A nanobody against holo-[acyl-carrier-protein] synthase, mutant by mutant

The surface this nanobody covers on holo-[acyl-carrier-protein] synthase from Bacillota is made of a helix, neighbouring strands and the loops between them. It mixes aromatic side chains, small polar groups and a few charges. All structures and binding outcomes here are computed, not measured.

The target: MYKIGVDMTTVSRIEKSSEKPNFLAHVFTQRELDAFYHRDKPKFASLAANFAAKEAFSKALGTGIRAFGFNDVEILRDELGAPYFNFYGKAAEIVSLGGYSAQVSLSHEGDTAIAMVLLEKTKNIINL

The starting nanobody: EVQLVESGGGLVQAGGSLRLSCVASGIIKKMKMVAWYRQPPGNERDWVATIGEDREYYADSVKGRFTVSRDNAKNTLYLQMNSLEPEDTATYYCWDISRQIWGQGTLVTVSS

Co-folded model of the target and the binder:
């Protein structure tokens, strides 16, 4: 069984929201901030893509983000630059209980960031 | 390529204990979230426990009886199962959530 979530957000919206105290720390994990902060300036296109990925994940589950915090869902990049998920807290419990695997694809152009999340609920899958 | 191999299953009497192992080929520290699942005969896979970056997570049915841990020096993940009951009879699998790979499974049979 597969579930799909898609979300779009604007980079400038994320930048404007970051002017509020603690917005970045409430939405992004420290590892996300460390990965997407150069000197003293956030890479807002990357952070917007990560934000869209968190929203797309919640849409794919059908629970909305209120079932878990934004910081319970973390998106990083591997050595090849491909995005991947890590989960904490309530999100980790939901993914574990549901037997979900999650894949994500990100893109941005101009002021727009988009994320697509594919969830697969694993069943009796035996490697041969 | 990463492969997972479970071991430590067998026949045990109710109330007994077993420790399962999951050995990953490759570098285990690249595995951030690994879970144990079990498939009872004729049933779907059920979640047992997950070892995450921050803490361990357990299904309600095993809390207080099972403990998940890892040994990075041996590239091994463990499931310590205590106070075993006949309903714990299943094939146990380890699963790397982030890489979407399963092990081959190890059979645990708990007799009454």
């Amino acid at each position: 069984m597969y579930k799909i979530g898609v979300d779009m957000t604007t980079v400038s919206r994320i930048e404007k929201s970051s002017e509020k105290p603690n917005f970045l720390a409430h939405v992004f994990t420290q590892r996300e901030l460390d990965a997407f902060y150069h000197r003293d300036k956030p890479k807002f296109a990357s952070l917007a893509a990560n934000f869209a990925a968190k929203e797309a994940f919640s849409k794919a589950l059908g629970t909305g983000i209120r079932a878990f915090g934004f910081n319970d869902v973390e998106i990083l990049r591997d050595e090849l630059g491909a995005p991947y998920f890590n989960f904490y807290g309530k999100a980790a419990e939901i993914v574990s209980l549901g037997g979900y695997s999650a894949q994500v694809s990100l893109s941005h152009e101009g002021d727009t960031a988009i994320a697509m999340v594919l969830l697969e609920k694993t069943k009796n899958i035996i490697n041969l | 390529e990463v492969q997972l191999v479970e071991s430590g299953g067998g026949l045990v009497q109710a109330g007994g204990s077993l420790r399962l192992s999951c050995v990953a080929s490759g570098i285990i520290k690249k595995m951030k979230m690994v879970a144990w699942y079990r498939q009872p005969p004729g049933n779907e896979r059920d979640w047992v426990a997950t070892i995450g970056e921050d803490r361990e997570y357990y299904a309600d049915s095993v809390k207080g009886r099972f403990t998940v841990s890892r040994d990075n020096a041996k590239n091994t993940l463990y499931l310590q199962m205590n106070s075993l009951e006949p309903e714990d009879t299943a094939t146990y699998y380890c699963w790397d959530i982030s890489r979407q790979i399963w092990g081959q499974g190890t059979l645990v049979t708990v007799s009454s």

Numbering runs sequentially along each chain, without an antibody scheme. Each mutant is built on the running best and compared with it.

1. Q: Does predicted binding survive isoleucine in place of the binder's Tyr57?
A: No, it weakens sharply, and no reliable pose emerges. In CDR2, Tyr57 hydrogen-bonds to the backbone of target Gly89 and lies against Gly89, Ala92 and Glu93. Isoleucine has neither the hydroxyl nor the flat ring, which may explain the loss.

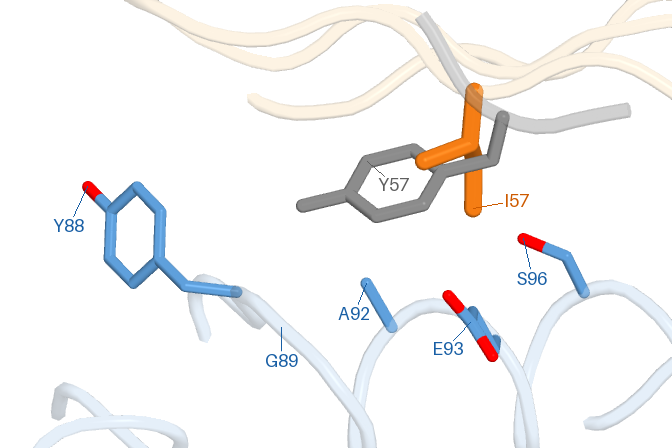
Isoleucine in place of Tyr57 near target Gly89, Ala92 and Glu93, with the old side chain gray, the new one orange and target residues blue. These views use one predicted model apiece and draw its polar contacts as dashes; the text follows the consensus of the predictions, so the two can differ.

2. Q: Does the mutant with leucine in place of Tyr57 and asparagine in place of Gln100 outperform the running best?
A: No, it is predicted to underperform, and its placement is uncertain. Leucine also lacks tyrosine's hydroxyl. Asparagine shortens a CDR3 side chain that touches target Ser101 and hydrogen-bonds to Gln103. This pair alone cannot separate the two effects.

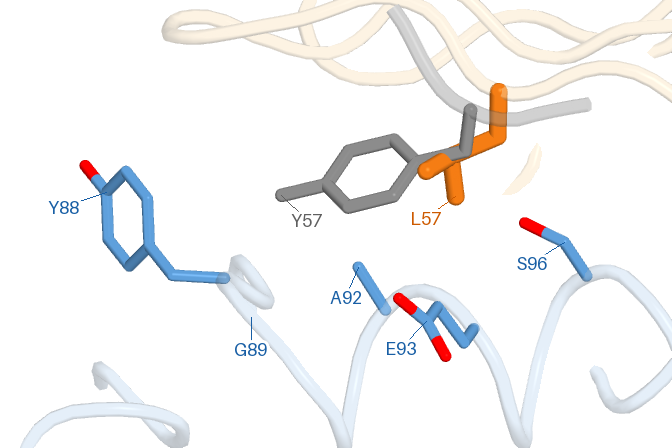
Leucine in place of Tyr57, near target Gly89, Ala92 and Glu93.

3. Q: Can I order phenylalanine in place of Ile97 and proline in place of Ser98 without worrying about losing binding?
A: No, predicted binding drops steeply, with no dependable pose. These CDR3 residues only graze the target, Ile97 around Val95 and Ser96, and Ser98 at Phe85. Proline might distort the loop, but the contacts don't settle the cause.

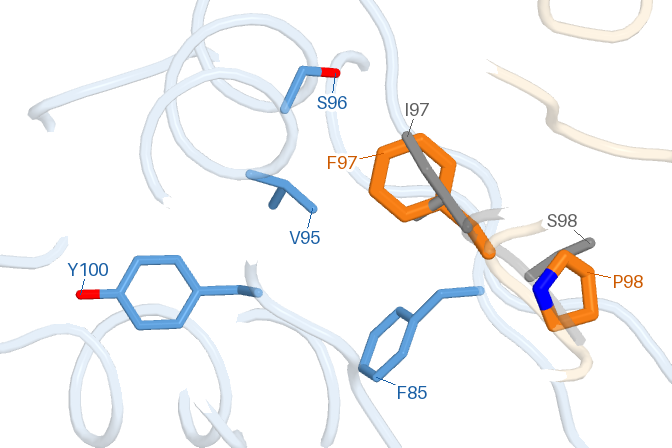
Phenylalanine in place of Ile97 and proline in place of Ser98, near target Phe85 and Val95.

4. Q: Does modelled binding survive asparagine in place of Lys32 and tryptophan in place of Asp54?
A: No, it weakens greatly, and the model cannot place the binder with confidence. Removing CDR1's Lys32 should ease repulsion from target Arg31. Any such benefit may be outweighed by tryptophan's bulk where CDR2's small Asp54 meets target Tyr88, though neither mutation is isolated.

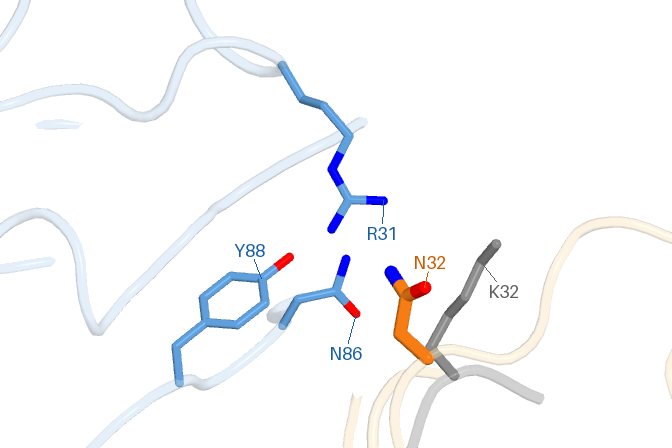
Asparagine in place of Lys32, near target Arg31, Asn86 and Tyr88.

5. Q: Does the mutant with histidine in place of Trp95 and tryptophan in place of Ile97 outperform the running best?
A: No, it is predicted to underperform badly, without a settled pose. CDR3's Trp95 rests on target Ser101 and Thr122. Histidine offers a smaller, more polar ring, while tryptophan at binder position 97 may crowd the site.

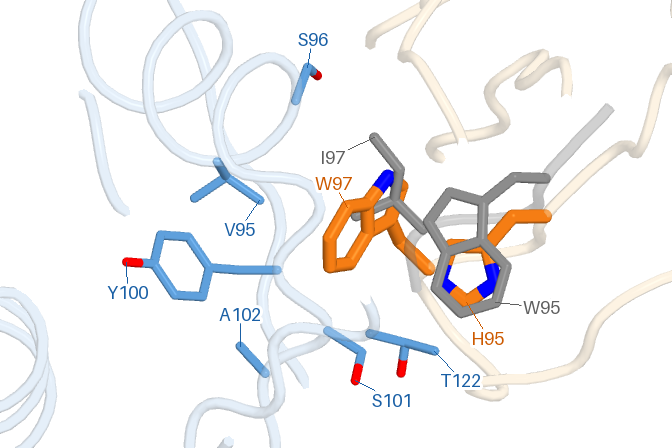
Histidine in place of Trp95 and tryptophan in place of Ile97, near target Val95, Ser101 and Thr122.

6. Q: Can I order leucine in place of Ile97 and arginine in place of Ser98 without worrying about losing binding?
A: Yes, predicted binding improves. Where the old residues only brushed the surface, leucine packs against target Phe87 and arginine against Tyr84. Leucine's branch sits farther out and arginine is long, which plausibly helps them reach these rings. Both mutations join the running best.

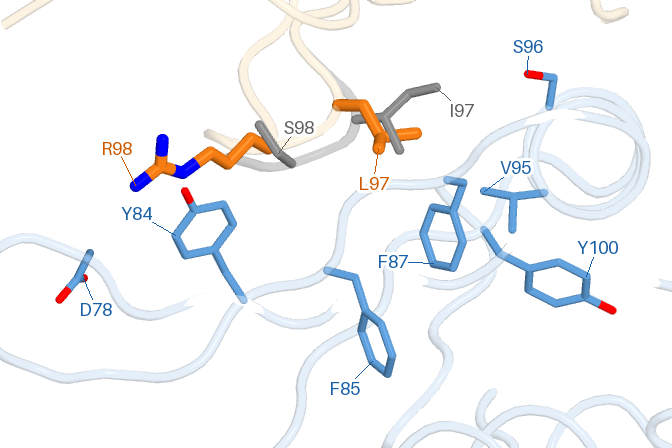
Leucine in place of Ile97 and arginine in place of Ser98, near target Tyr84 and Phe87.

7. Q: Does predicted binding survive asparagine in place of the binder's Gln100?
A: Yes, and it improves. Asparagine keeps the contact with target Ser101 and adds a hydrogen bond to Glu120, so the shorter amide seems better positioned. This points to leucine as the trouble in mutant 2, although the surrounding loop has since changed. Asn100 is carried forward.

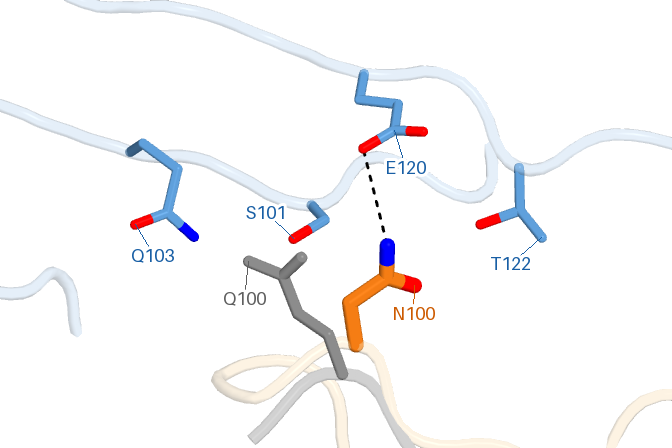
Asparagine in place of Gln100, near target Ser101 and Glu120.

8. Q: Does the mutant with histidine in place of Asp54 outperform the running best?
A: No, it is predicted to underperform. Histidine still meets target Tyr88, but the framework's Tyr37 and Tyr93 lose their contacts with target Gly99 and Ile125, respectively. The larger, less acidic side chain may shift how the whole nanobody sits.

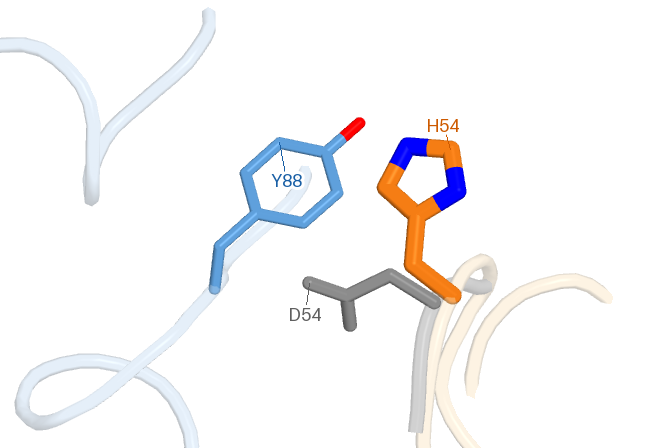
Histidine in place of Asp54, beside target Tyr88.

9. Q: Can I order methionine in place of Trp95 and isoleucine in place of the binder's Leu97 without worrying about losing binding?
A: No, expect a large drop. Tryptophan spans target Gly99, Tyr100 and Ser101, whereas methionine keeps only Ser101. Isoleucine holds target Val95 but gives up Phe87, and binder Glu53 loses its hydrogen bond to target Asn86. Either mutation could be responsible.

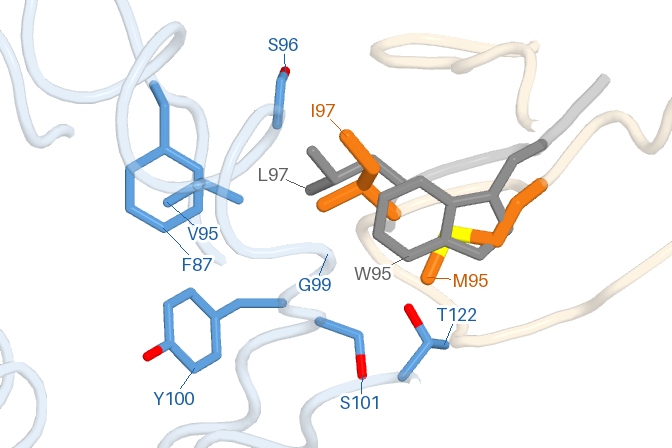
Methionine in place of Trp95 and isoleucine in place of Leu97, near target Phe87, Val95 and Ser101.

10. Q: Does modelled binding survive aspartate in place of Glu53 and arginine in place of Tyr57?
A: No, it falls a long way, leaving no trustworthy pose. CDR2's Glu53 forms a salt bridge with target Arg31 and hydrogen-bonds to Asn86 and Tyr88. Aspartate may be too short for that network, and arginine removes the ring at binder position 57.

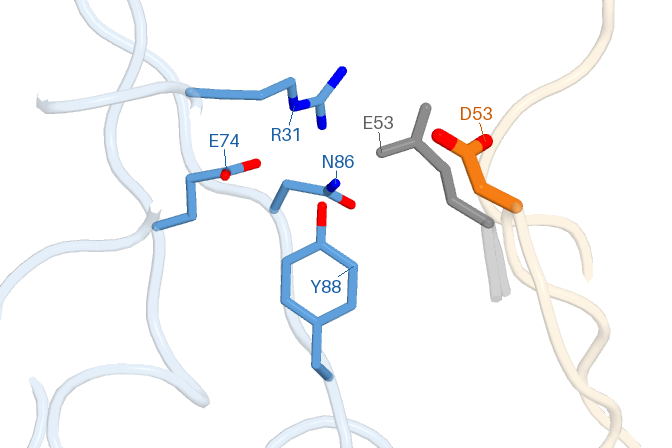
Aspartate in place of Glu53, laid onto the running best's pose near target Arg31, Asn86 and Tyr88.

11. Q: Does the mutant with phenylalanine in place of the binder's Leu97 and isoleucine in place of Arg98 outperform the running best?
A: No, they are predicted to perform alike. Phenylalanine keeps target Val95 but loses Phe87, and isoleucine only skims Tyr84. The thinner contacts don't explain the tie, and neither mutation is kept.

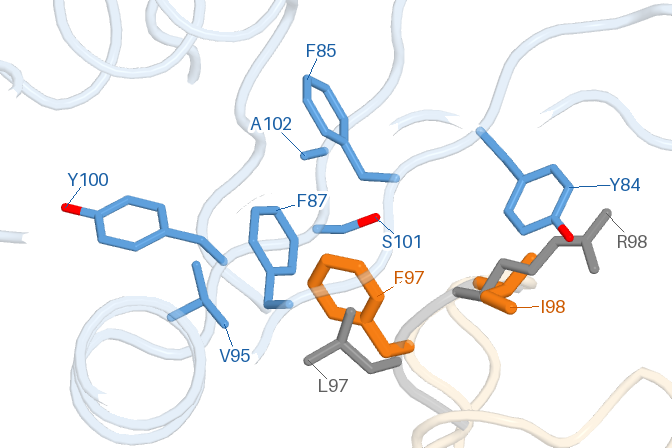
Phenylalanine in place of Leu97 and isoleucine in place of Arg98, near target Tyr84, Phe87 and Val95.

12. Q: Can I order leucine in place of Trp95 and arginine in place of Asn100 without worrying about losing binding?
A: No, predicted binding drops heavily, and the pose is unresolved. Leucine removes the broad ring over target Gly99, Tyr100 and Ser101. Arginine could in principle pair with target Glu120, but may be too long for the spot asparagine fills.

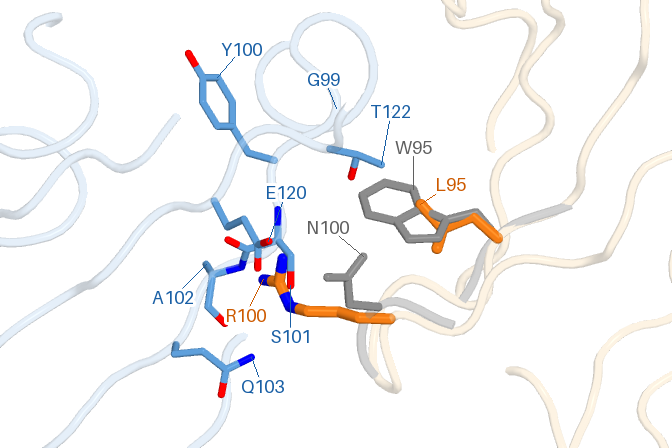
Leucine in place of Trp95 and arginine in place of Asn100, laid onto the running best's pose near target Ser101 and Glu120.

13. Q: Does predicted binding survive alanine in place of Arg98?
A: No, it weakens. Alanine makes a backbone hydrogen bond to target Gln103 but leaves Tyr84, which binder Lys32 now touches. Binder Glu53 moves away from the like-charged target Glu74, yet loses its bond to Asn86. The rearrangement apparently cannot make up for arginine.

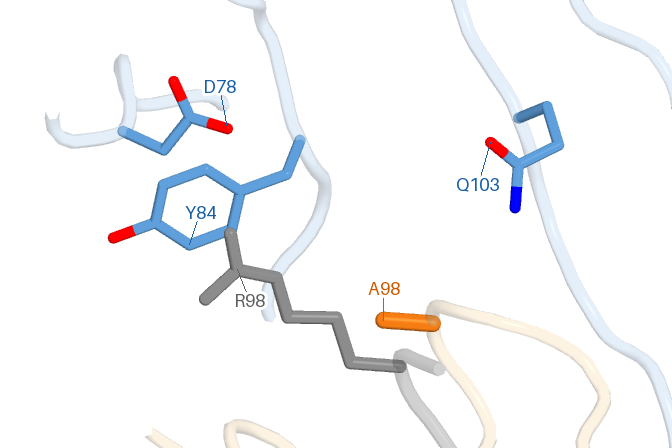
Alanine in place of Arg98, near target Tyr84 and Gln103.

14. Q: Does the mutant with glutamate in place of Arg98 outperform the running best?
A: No, it is predicted to fall far short, with no convincing pose. Arginine lies against target Tyr84, with Asp78 in the neighbourhood. Repulsion from that acid could explain why reversing the charge costs more than trimming to alanine.

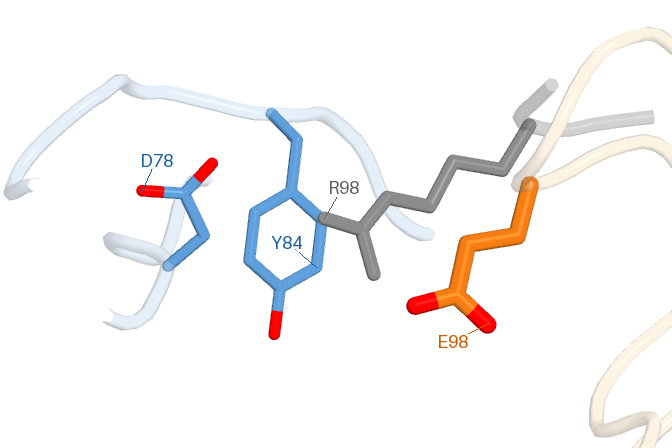
Glutamate in place of Arg98, laid onto the running best's pose near target Asp78 and Tyr84.

15. Q: Can I order arginine in place of Glu53 and phenylalanine in place of Tyr57 without worrying about losing binding?
A: No, expect a severe drop, with no reliable placement. Arginine would face target Arg31 with a like charge where a salt bridge stood. Phenylalanine keeps the ring but lacks the hydroxyl to bond with target Gly89. Their separate costs are unknown.

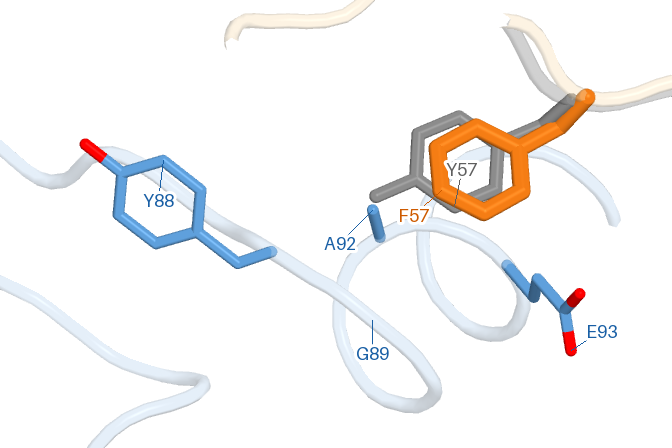
Phenylalanine in place of Tyr57, laid onto the running best's pose near target Gly89, Ala92 and Glu93.

16. Q: Does modelled binding survive isoleucine in place of Tyr57 and glycine in place of Arg98?
A: No, it weakens. Isoleucine touches target Ala92 and Glu93 but loses Gly89, while glycine trades Tyr84 for a backbone hydrogen bond to Gln103. Binder Lys32, Met33 and Glu53 gain packing on target Tyr84, Asn86 and Arg31, respectively, and Tyr37 leaves Gly99. The gains seem insufficient.

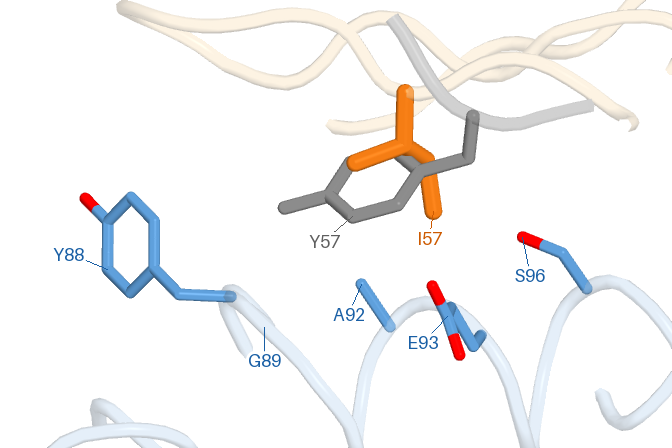
Isoleucine in place of Tyr57, near target Gly89, Ala92 and Glu93.

17. Q: Does the mutant with tyrosine in place of Trp95 and phenylalanine in place of the binder's Leu97 outperform the running best?
A: Yes, it is predicted to outperform, and both mutations are kept. Tyrosine only lightly touches target Tyr100, Ser101 and Thr122, while phenylalanine trades Phe87 for Ser96 and keeps Val95. Binder Lys32 gains target Asn86 and Arg45 gains Lys123, but Tyr93 loses Ile125 and Asn100 loses its bond to Glu120. These exchanges don't clearly explain the gain, and neither mutation can take sole credit.

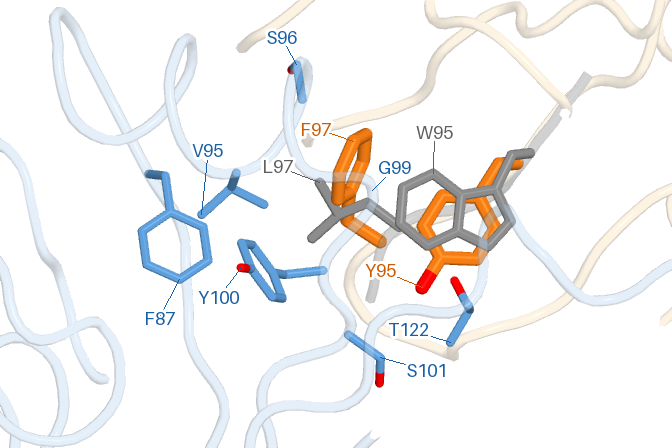
Tyrosine in place of Trp95 and phenylalanine in place of Leu97, near target Val95, Ser96 and Ser101.

Mutant 17 is the best overall, with a confidently modelled interface and predicted binding far better than the start. It carries Tyr95, Phe97, Arg98 and Asn100, all in CDR3.

Its sequence: EVQLVESGGGLVQAGGSLRLSCVASGIIKKMKMVAWYRQPPGNERDWVATIGEDREYYADSVKGRFTVSRDNAKNTLYLQMNSLEPEDTATYYCYDFRRNIWGQGTLVTVSS

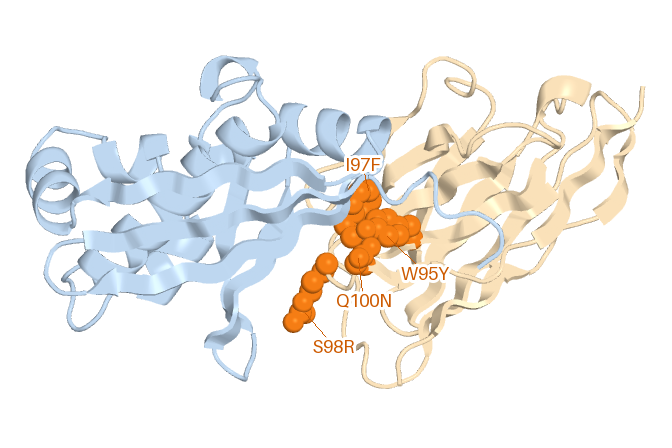
The final complex, with the target pale blue, the binder pale orange and side chains that differ from the start as orange spheres.

So what does this target want? In CDR2, the predictions favor Tyr57 for its ring and its bond to target Gly89, the small Asp54 beside target Tyr88, and Glu53 reaching target Arg31 and Asn86, though Glu53 was only changed in pairs. Binder Met33, Tyr37, Trp47 and Thr50 hold the target's helix around Ala92, Ser96 and Leu97, and were never varied.

In CDR3, they favor a large aromatic at position 95, leucine or phenylalanine at 97 near target Val95, arginine at 98 against target Tyr84, and a short amide at 100 beside target Ser101. The evidence at binder positions 95 and 97 comes entirely from paired mutations.

They argue against replacing Tyr57, putting a ring at binder position 54, or making position 98 tiny or acidic. With less certainty, they also disfavor proline at 98, a positive charge at 53, and histidine, methionine or leucine at 95.